Substitutions in a minibinder designed against a Shewanella YcgN family protein

The target was a YcgN family cysteine cluster protein from Shewanella, or possibly one domain of it.

Target sequence: MNFWQTTALEDMTNAQWESLCDGCGKCCLNKIIDDETEALYYTNAACHLLDDETCQCKRYSDRFKYVPECTAISLANLPELTWLPESCAYRRLYVGRDLPHWHPLITGSKDEMHKIGISVKGKTVNEMKVRYLEDNIVLWPLQDFD

Starting minibinder sequence: NERAELIALARAFIARLRNGVAISSETADRAFDVLEEQIEPALSDPELRGRFRELIQARRSGGRRERFAADHAIKLFLREIVFELQ

Structure prediction before any mutation:
Amino acid sequence: MNFWQTTALEDMTNAQWESLCDGCGKCCLNKIIDDETEALYYTNAACHLLDDETCQCKRYSDRFKYVPECTAISLANLPELTWLPESCAYRRLYVGRDLPHWHPLITGSKDEMHKIGISVKGKTVNEMKVRYLEDNIVLWPLQDFD
Amino acid sequence: NERAELIALARAFIARLRNGVAISSETADRAFDVLEEQIEPALSDPELRGRFRELIQARRSGGRRERFAADHAIKLFLREIVFELQ
């Protein structure tokens, strides 16, 4: 049995917890929440610190100096992160779903995730170059291919 | 001190603008008024002060689309200010 199937979230080591992140980069996308309907829309306008070729943050260790509103996903704040995509391992495990079949912990690499279009790799524009976020709304971040 | 208070106010406001959510309540409008009153005078660089003033004016004078664009731009501007003041 794999640890994410047998270990409660609160009992995971830091290494186990960190390994759940698939590295998809979707959390670095700007989102729009309609203030009347609460509808959530993803955009392809990514945080300027995201390298969309690697899907890694260019300044991960000190990112809060540059983007003070950036989120570190923890068990404590996870219930409040209702904007996490359906594909996110943290959201899936929190609501009792298993990891998706393409997850790097299952397949051994990020290659399948990138190949089937889960990640933001090569699909973003720099947020600093976008004036009207609603013109950059995209639907692909909602896909989880489970 | 005044610098630290300015940074704290800017950080709090940036957090309210996270994920591009438009703030449209009377409470939010009052928070923008406080931000303008405290941030603008603290910007000693005339170019930065002018940029901030233009962003606030655009937010106040525009419809929903322009207000949302202004909120995005204000968030990016405040990140720059917070970084520079640290």
């Amino acid at each position: 049995m794999n640890f994410w199937q047998t270990t409660a979230l609160e009992d995971m080591t830091n290494a186990q917890w960190e390994s759940l992140c698939d590295g998809c980069g979707k959390c670095c996308l700007n989102k729009i929440i309609d203030d009347e309907t609460e509808a959530l829309y993803y955009t392809n306008a990514a945080c300027h610190l995201l390298d969309d070729e690697t899907c890694q943050c260019k300044r991960y260790s000190d990112r809060f100096k540059y983007v003070p509103e950036c989120t570190a996903i923890s068990l404590a704040n996870l219930p409040e992160l209702t904007w996490l995509p359906e594909s996110c391992a943290y959201r899936r495990l929190y609501v009792g779903r298993d990891l998706p079949h393409w997850h790097p912990l299952i397949t051994g690499s990020k290659d399948e995730m990138h190949k089937i279009g889960i990640s933001v790799k090569g699909k973003t524009v720099n947020e600093m170059k976008v004036r009207y976020l609603e013109d950059n709304i995209v639907l692909w971040p909602l896909q989880d291919f489970d | 001190n005044e610098r630290a208070e300015l940074i704290a106010l800017a950080r709090a406001f940036i957090a309210r603008l996270r994920n591009g959510v438009a703030i449209s309540s009377e409470t939010a409008d009052r928070a923008f008024d406080v931000l303008e009153e405290q941030i603008e005078p603290a910007l000693s660089d005339p170019e930065l002060r002018g940029r901030f003033r233009e962003l606030i004016q655009a937010r106040r004078s525009g419809g929903r689309r322009e207000r949302f664009a202004a909120d995005h731009a204000i968030k990016l501007f405040l990140r720059e200010i917070v970084f520079e003041l640290q």

All structures and binding outcomes described here are computational predictions, and none has been measured.

The first variant combined A12R, in helix 1 of the binder, with V21L, in the loop that follows. A12 had made no persistent contact with the target, while V21 had rested against target I33. The pair looked like an improvement in predicted binding, and both substitutions were carried forward. Neither new residue held a steady contact. Elsewhere, binder R18 gained a hydrogen bond to target T71, and binder N19 lost its packing against target K31. These changes offered no clear explanation for the gain, which could not be assigned to either substitution.

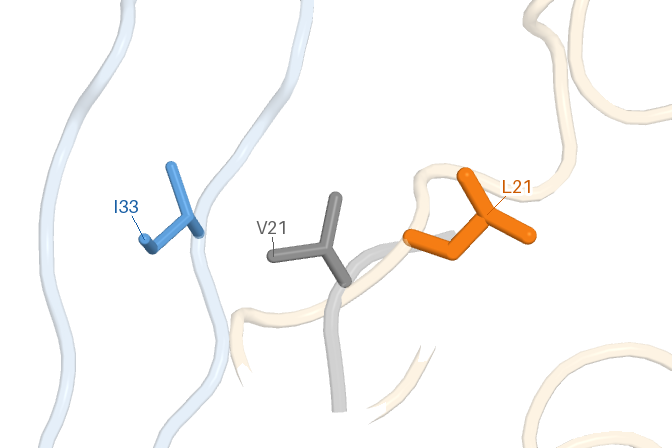
Binder substitution V21L beside target I33, with the old side chain in gray, the new one in orange and target residues in blue. Each close-up shows one of several predicted models, with close polar atoms joined by dashes; only those that persist from model to model count as bonds in the text.

A69E and L76Q were then introduced together in helix 4. A69 had lain against target R131 and Y132, and L76 against target E127 and M128. Under these substitutions, predicted affinity fell far below that of the best design so far, and the variant was discarded. No reliable bound arrangement was obtained. Glutamate may have been too long for the space alanine occupied, or glutamine too polar to replace leucine against a methionine, but the two possibilities could not be separated.

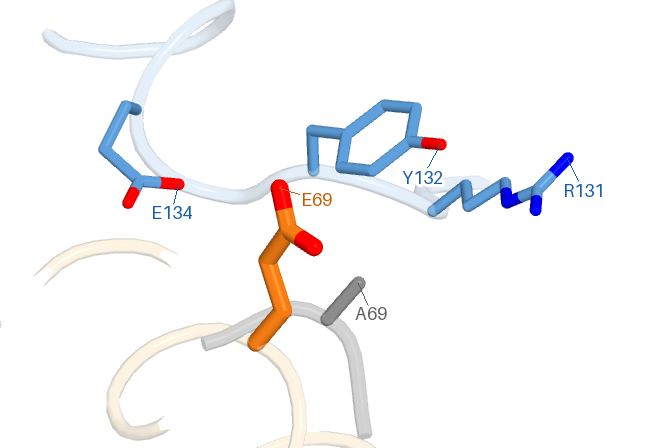
Binder substitution A69E, shown with target R131, Y132 and E134.

F68L altered a helix 4 residue that had packed against target E134. This binder was predicted to bind more tightly than the best design so far and replaced it. L68 kept the E134 contact and also reached I32, on a target strand. In the binder loop, L21 formed backbone hydrogen bonding with target K31, and N19 packed against and hydrogen bonded to target W83, although the bond from binder R18 to target T71 was lost. The smaller, nonaromatic leucine probably fitted better beside I32 and may have let the loop settle against the strand.

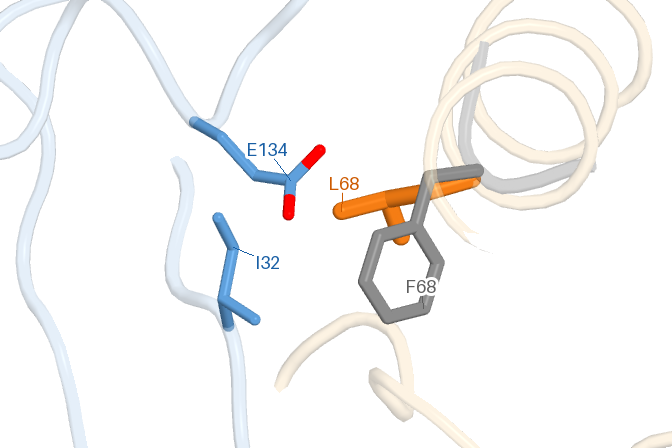
Binder substitution F68L, shown with target I32 and E134.

The next variant paired L21I in the loop with A69P in helix 4. The backbone of L21 had been hydrogen bonded to target K31 and I33, and A69 had contacted target R131 and Y132. The computed effect on binding was strongly unfavorable, and neither substitution was kept. The complex could not be modelled with confidence. Proline lacks the amide hydrogen needed within a helix and could have distorted helix 4, although a contribution from isoleucine at position 21 was not excluded.

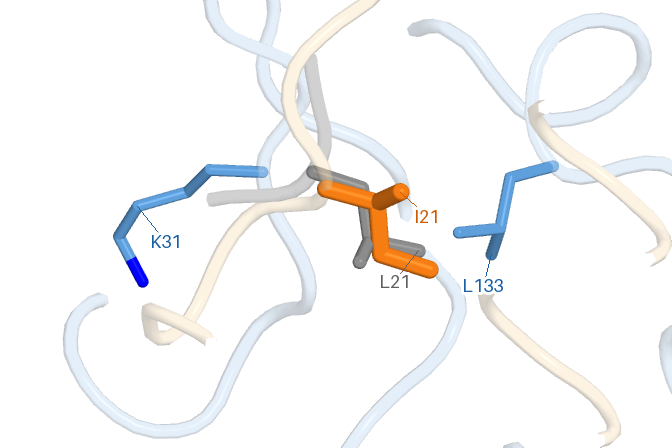
Binder substitution L21I, shown with target K31 and L133.

R79L and F83R changed the later turns of helix 4. R79 had packed against target V67 and formed salt bridges with target E69 and E127, while F83 had leaned on target Y66. In silico, affinity declined relative to the best design so far, which was retained. L79 only grazed target H48 and the stretch from Y66 to E69, and R83 made only slight contact with target M128. Binder K75 gained a salt bridge to target E127 and binder R11 a hydrogen bond to the backbone of target K65, while binder N19 lost its bond to target W83. Removing a positive charge from between the glutamates was a plausible cause, as was the loss of aromatic packing.

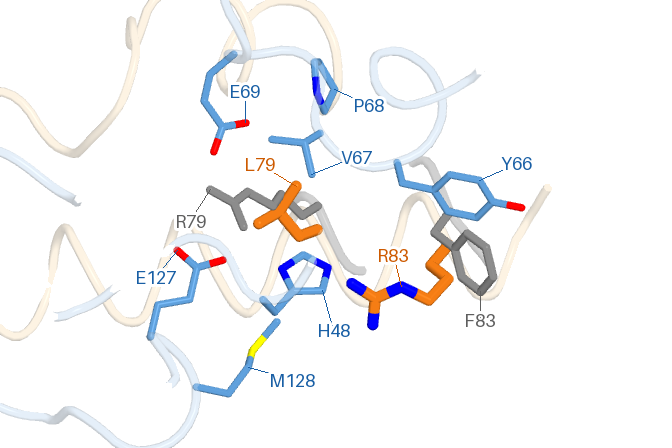
Binder substitutions R79L and F83R, shown with target H48, Y66, V67, P68, E69, E127 and M128.

L21V restored the original loop residue and was combined with R79Y. L21 had paired through its backbone with target K31 and I33, and R79 had bridged target E69 and E127 while touching V67. The combination looked like a step backward in the predictions and was set aside. Y79 packed against target H48, V67, E69 and M128 and hydrogen bonded to E69, but could form no salt bridge. V21 scarcely reached target K31 and I33, and the contacts of binder I23 with target I32 and binder R18 with target E69 were among those lost. Tyrosine packing may have been a poor exchange for charge pairing, though the loosened loop could also have been responsible.

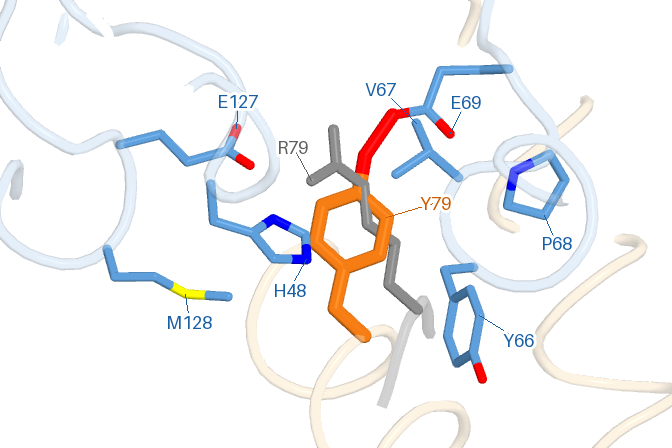
Binder substitution R79Y, shown with target H48, Y66, V67, P68, E69, E127 and M128.

H72I replaced a helix 4 histidine that had hydrogen bonded to the backbone of target E127 and V130 and packed against target L133. Under H72I, computed affinity dropped sharply, and the histidine was kept. No dependable binding geometry emerged. Because this substitution was made alone, it showed how much the modelled interface relied on position 72. Isoleucine has no polar side-chain atoms and presumably left the target backbone without a partner, while its branched shape may have fitted poorly in place of a flat ring.

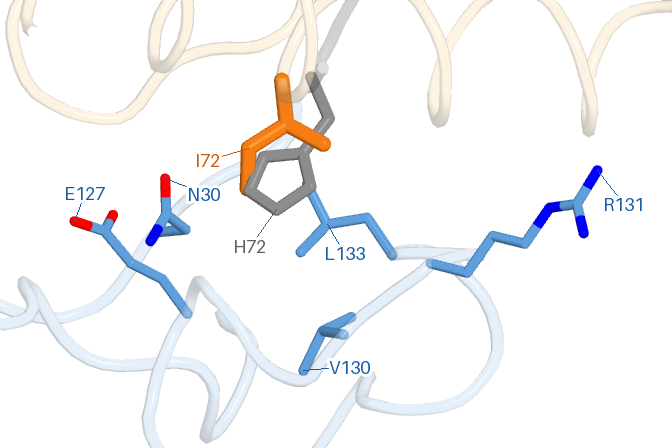
Binder substitution H72I, shown with target N30, E127, V130, R131 and L133.

A22V in the loop was tested with F83I in helix 4. A22 had touched target D35, and F83 had touched target Y66. The resulting binder was predicted to be on par with the best design so far and was not adopted. V22 and I83 kept the same partners, although binder I23 no longer packed against target I33. Both positions appeared to accept another nonpolar residue, and an aromatic ring did not seem essential beside Y66.

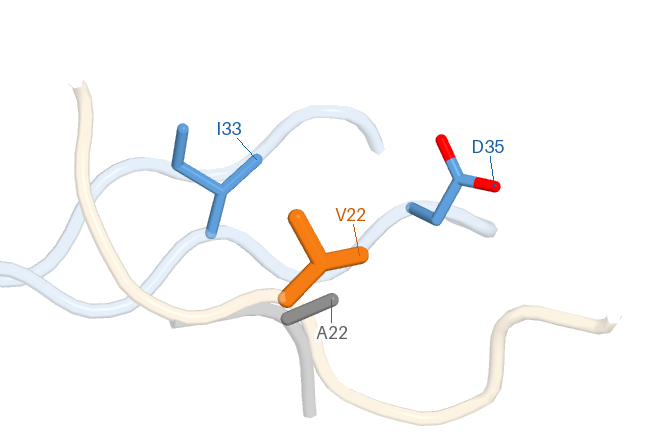
Binder substitution A22V, shown with target I33 and D35.

I14L changed a helix 1 residue that had rested on P68 and E69 in a target loop. Its predicted effect on binding was favorable, and the variant became the best design so far. L14 kept the same partners, while binder R18 gained a hydrogen bond to the backbone of target E69 and binder V82 came to pack against target P68. Packing of binder I23 with target I33 and of binder Q86 with target K65 was lost. Leucine is as large as isoleucine but branches farther from the backbone, which may have allowed helices 1 and 4 to close more snugly around this loop.

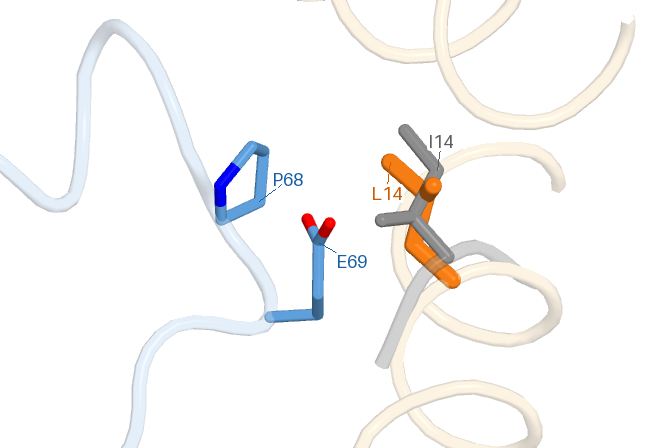
Binder substitution I14L, shown with target P68 and E69.

R79I, made alone, replaced the arginine that had contacted target V67 and paired with target E69 and E127. Modelled affinity declined relative to the best design so far, and the substitution was dropped. I79 made only glancing contacts with target H48, Y66, E69, E127 and M128. Binder L14 and R18 lost, respectively, their packing and hydrogen bond with target E69, and binder H72 lost its packing against target E127. New contacts from binder R11 to target F64, K65 and P68 evidently did not compensate. A short, uncharged side chain seemed unable to span this acidic site.

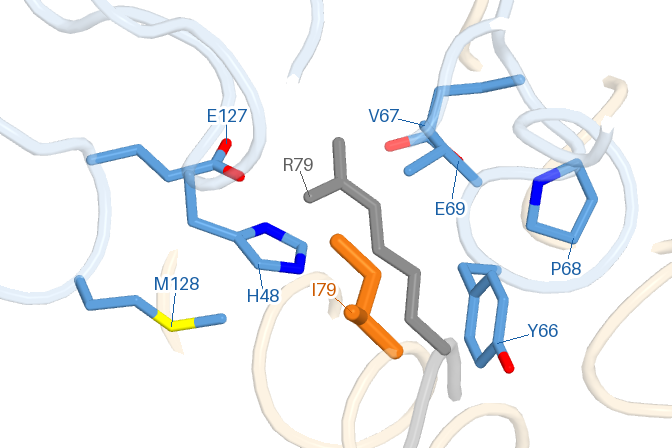
Binder substitution R79I, shown with target H48, Y66, V67, P68, E69, E127 and M128.

A69D placed an acidic residue where alanine had packed against target R131 and Y132. In the predictions it looked like an even trade, and alanine was retained. D69 preserved the packing, formed a salt bridge with target R131 and hydrogen bonded to the backbone of target Y132. However, binder E66 lost its hydrogen bond to target Y132, and binder H72 its bond to the backbone of target V130, so gains and losses may have cancelled. Since a negative charge was tolerated here, the result for A69E with L76Q more likely reflected the length of glutamate or the change at position 76.

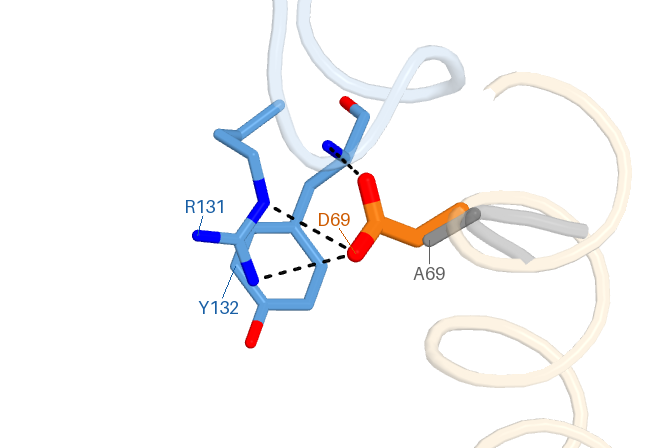
Binder substitution A69D, shown with target R131 and Y132.

K75M and R79K were made one turn apart in helix 4. K75 had hydrogen bonded to target N30, and R79 had combined packing on target V67 with salt bridges to target E69 and E127. Under this pair, predicted affinity went down, and neither change was carried forward. M75 only brushed target N30 and E127. K79 kept the salt bridges but packed against target E69 instead of V67, and the contacts of binder L14, R18 and R11 shifted as they had with R79I. Positive charge alone may not reproduce the reach and shape of arginine, but the lost bond to N30 could equally have explained the decline.

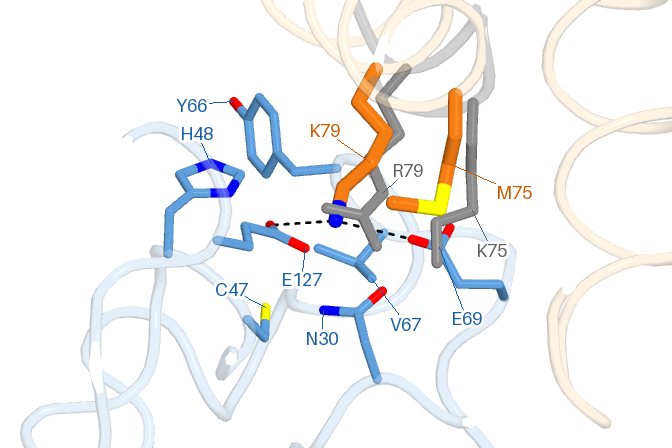
Binder substitutions R79K and K75M, shown with target N30, C47, H48, Y66, V67, E69 and E127.

R18Q altered a helix 1 residue that had packed against target E69 and hydrogen bonded to its backbone. The binder was expected to bind about as tightly as the best design so far, which remained in place. Q18 reproduced these interactions. A backbone hydrogen bond does not require a charged partner, so a long, neutral polar side chain apparently served as well.

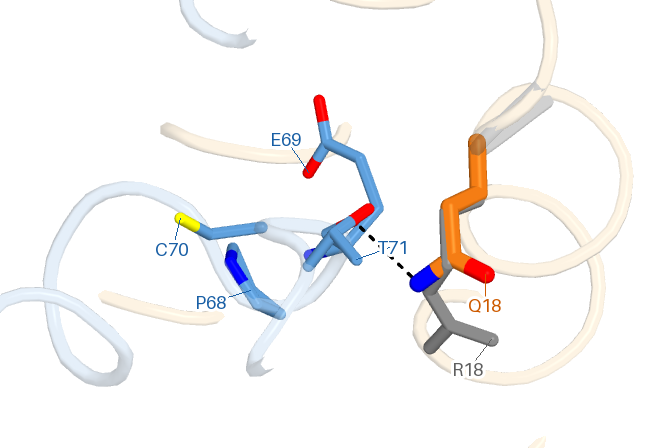
Binder substitution R18Q, shown with target P68, E69, C70 and T71.

L14T replaced the leucine that had covered target P68 and E69. The computed effect on binding was highly unfavorable, and leucine was kept. T14 hardly reached either residue, and binder R18 lost its hydrogen bond to the backbone of target E69. Binder R11 gained contacts with target F64 and P68, and binder R79 a hydrogen bond to target H48. Threonine is smaller and more polar than either leucine or isoleucine and probably left the proline ring poorly covered.

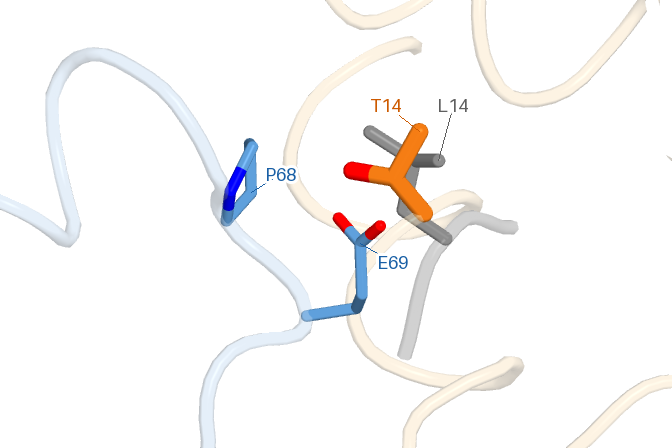
Binder substitution L14T, shown with target P68 and E69.

F83W enlarged a helix 4 residue that by then had contacts with target K65 and Y66. In silico, affinity was on par with that of the best design so far, and phenylalanine was retained. Binder W83 packed against target Y66 but no longer against K65. Together with the variant containing F83I, this suggested that the site accepted nonpolar side chains of quite different sizes without rewarding extra bulk.

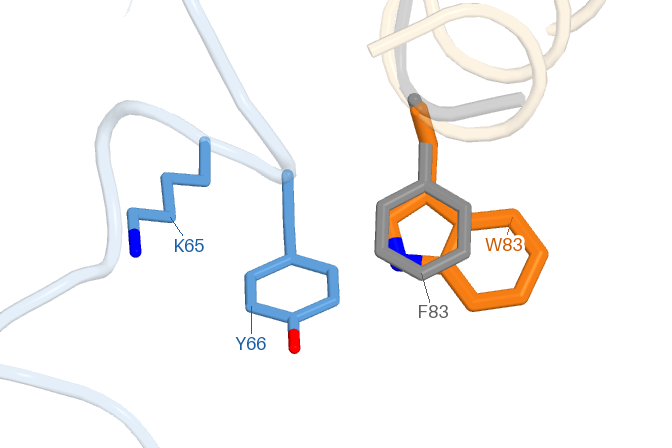
Binder substitution F83W, shown with target K65 and Y66.

H72T replaced the histidine that had bonded to the backbone of target E127 and V130 and packed against target E127 and L133. It looked like a setback for predicted binding and was not kept. T72 lost the hydrogen bonds and only skimmed target L133, and binder L76 lost its packing against target E127. Threonine was less damaging than isoleucine had been, but its hydroxyl was probably too close to the helix to reach the target backbone.

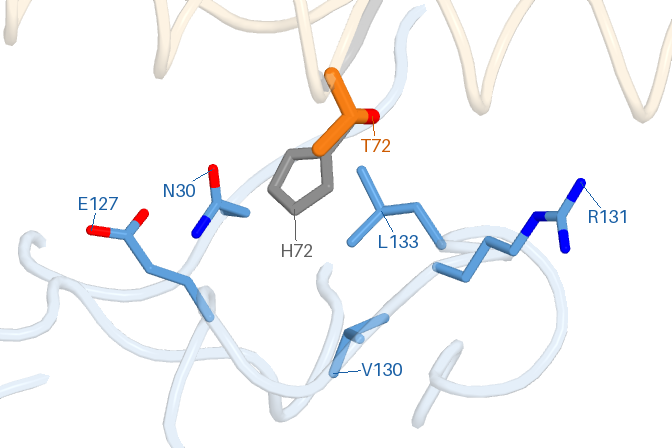
Binder substitution H72T, shown with target N30, E127, V130, R131 and L133.

The best design overall carried A12R, I14L, V21L and F68L. It was predicted to bind far better than the starting design, and its interface was modelled with confidence.

Final minibinder sequence: NERAELIALARRFLARLRNGLAISSETADRAFDVLEEQIEPALSDPELRGRFRELIQARRSGGRRERLAADHAIKLFLREIVFELQ

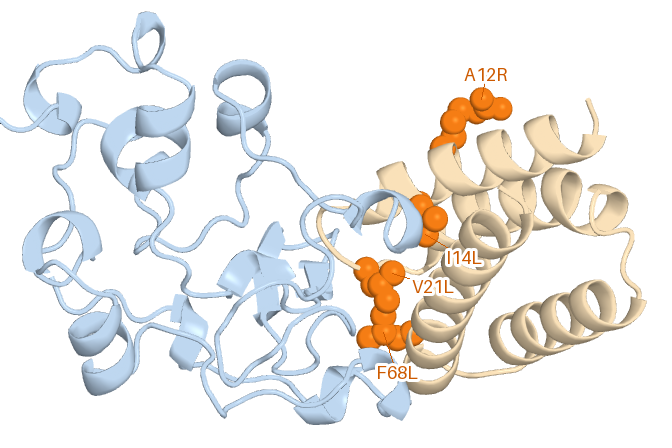
The final complex, with the target in pale blue, the binder in pale orange and side chains that differ from the starting design as orange spheres.

For this target, the predictions favored a binder with histidine at position 72, bonding to the backbone of target E127 and V130, and arginine at position 79, between target E69 and E127. They favored leucine at binder position 14, over target P68 and E69, and at position 68, against target I32 and E134. The best design also paired the backbone of binder L21 and I23 with the target strand at K31 and I33, and retained binder K75 beside target N30 and L76 against target M128, although none of these was tested alone.

There was more latitude at binder position 18, where arginine or glutamine served, position 69, where alanine or aspartate fitted, and positions 22 and 83, which accepted the nonpolar alternatives tried. The predictions argued against a small polar residue at position 14, isoleucine or threonine at position 72, and loss of the long, positively charged side chain at position 79. On evidence from paired substitutions only, they also counselled caution with lysine at position 79, proline or glutamate at position 69, methionine at position 75, glutamine at position 76, arginine at position 83, and isoleucine or valine at position 21.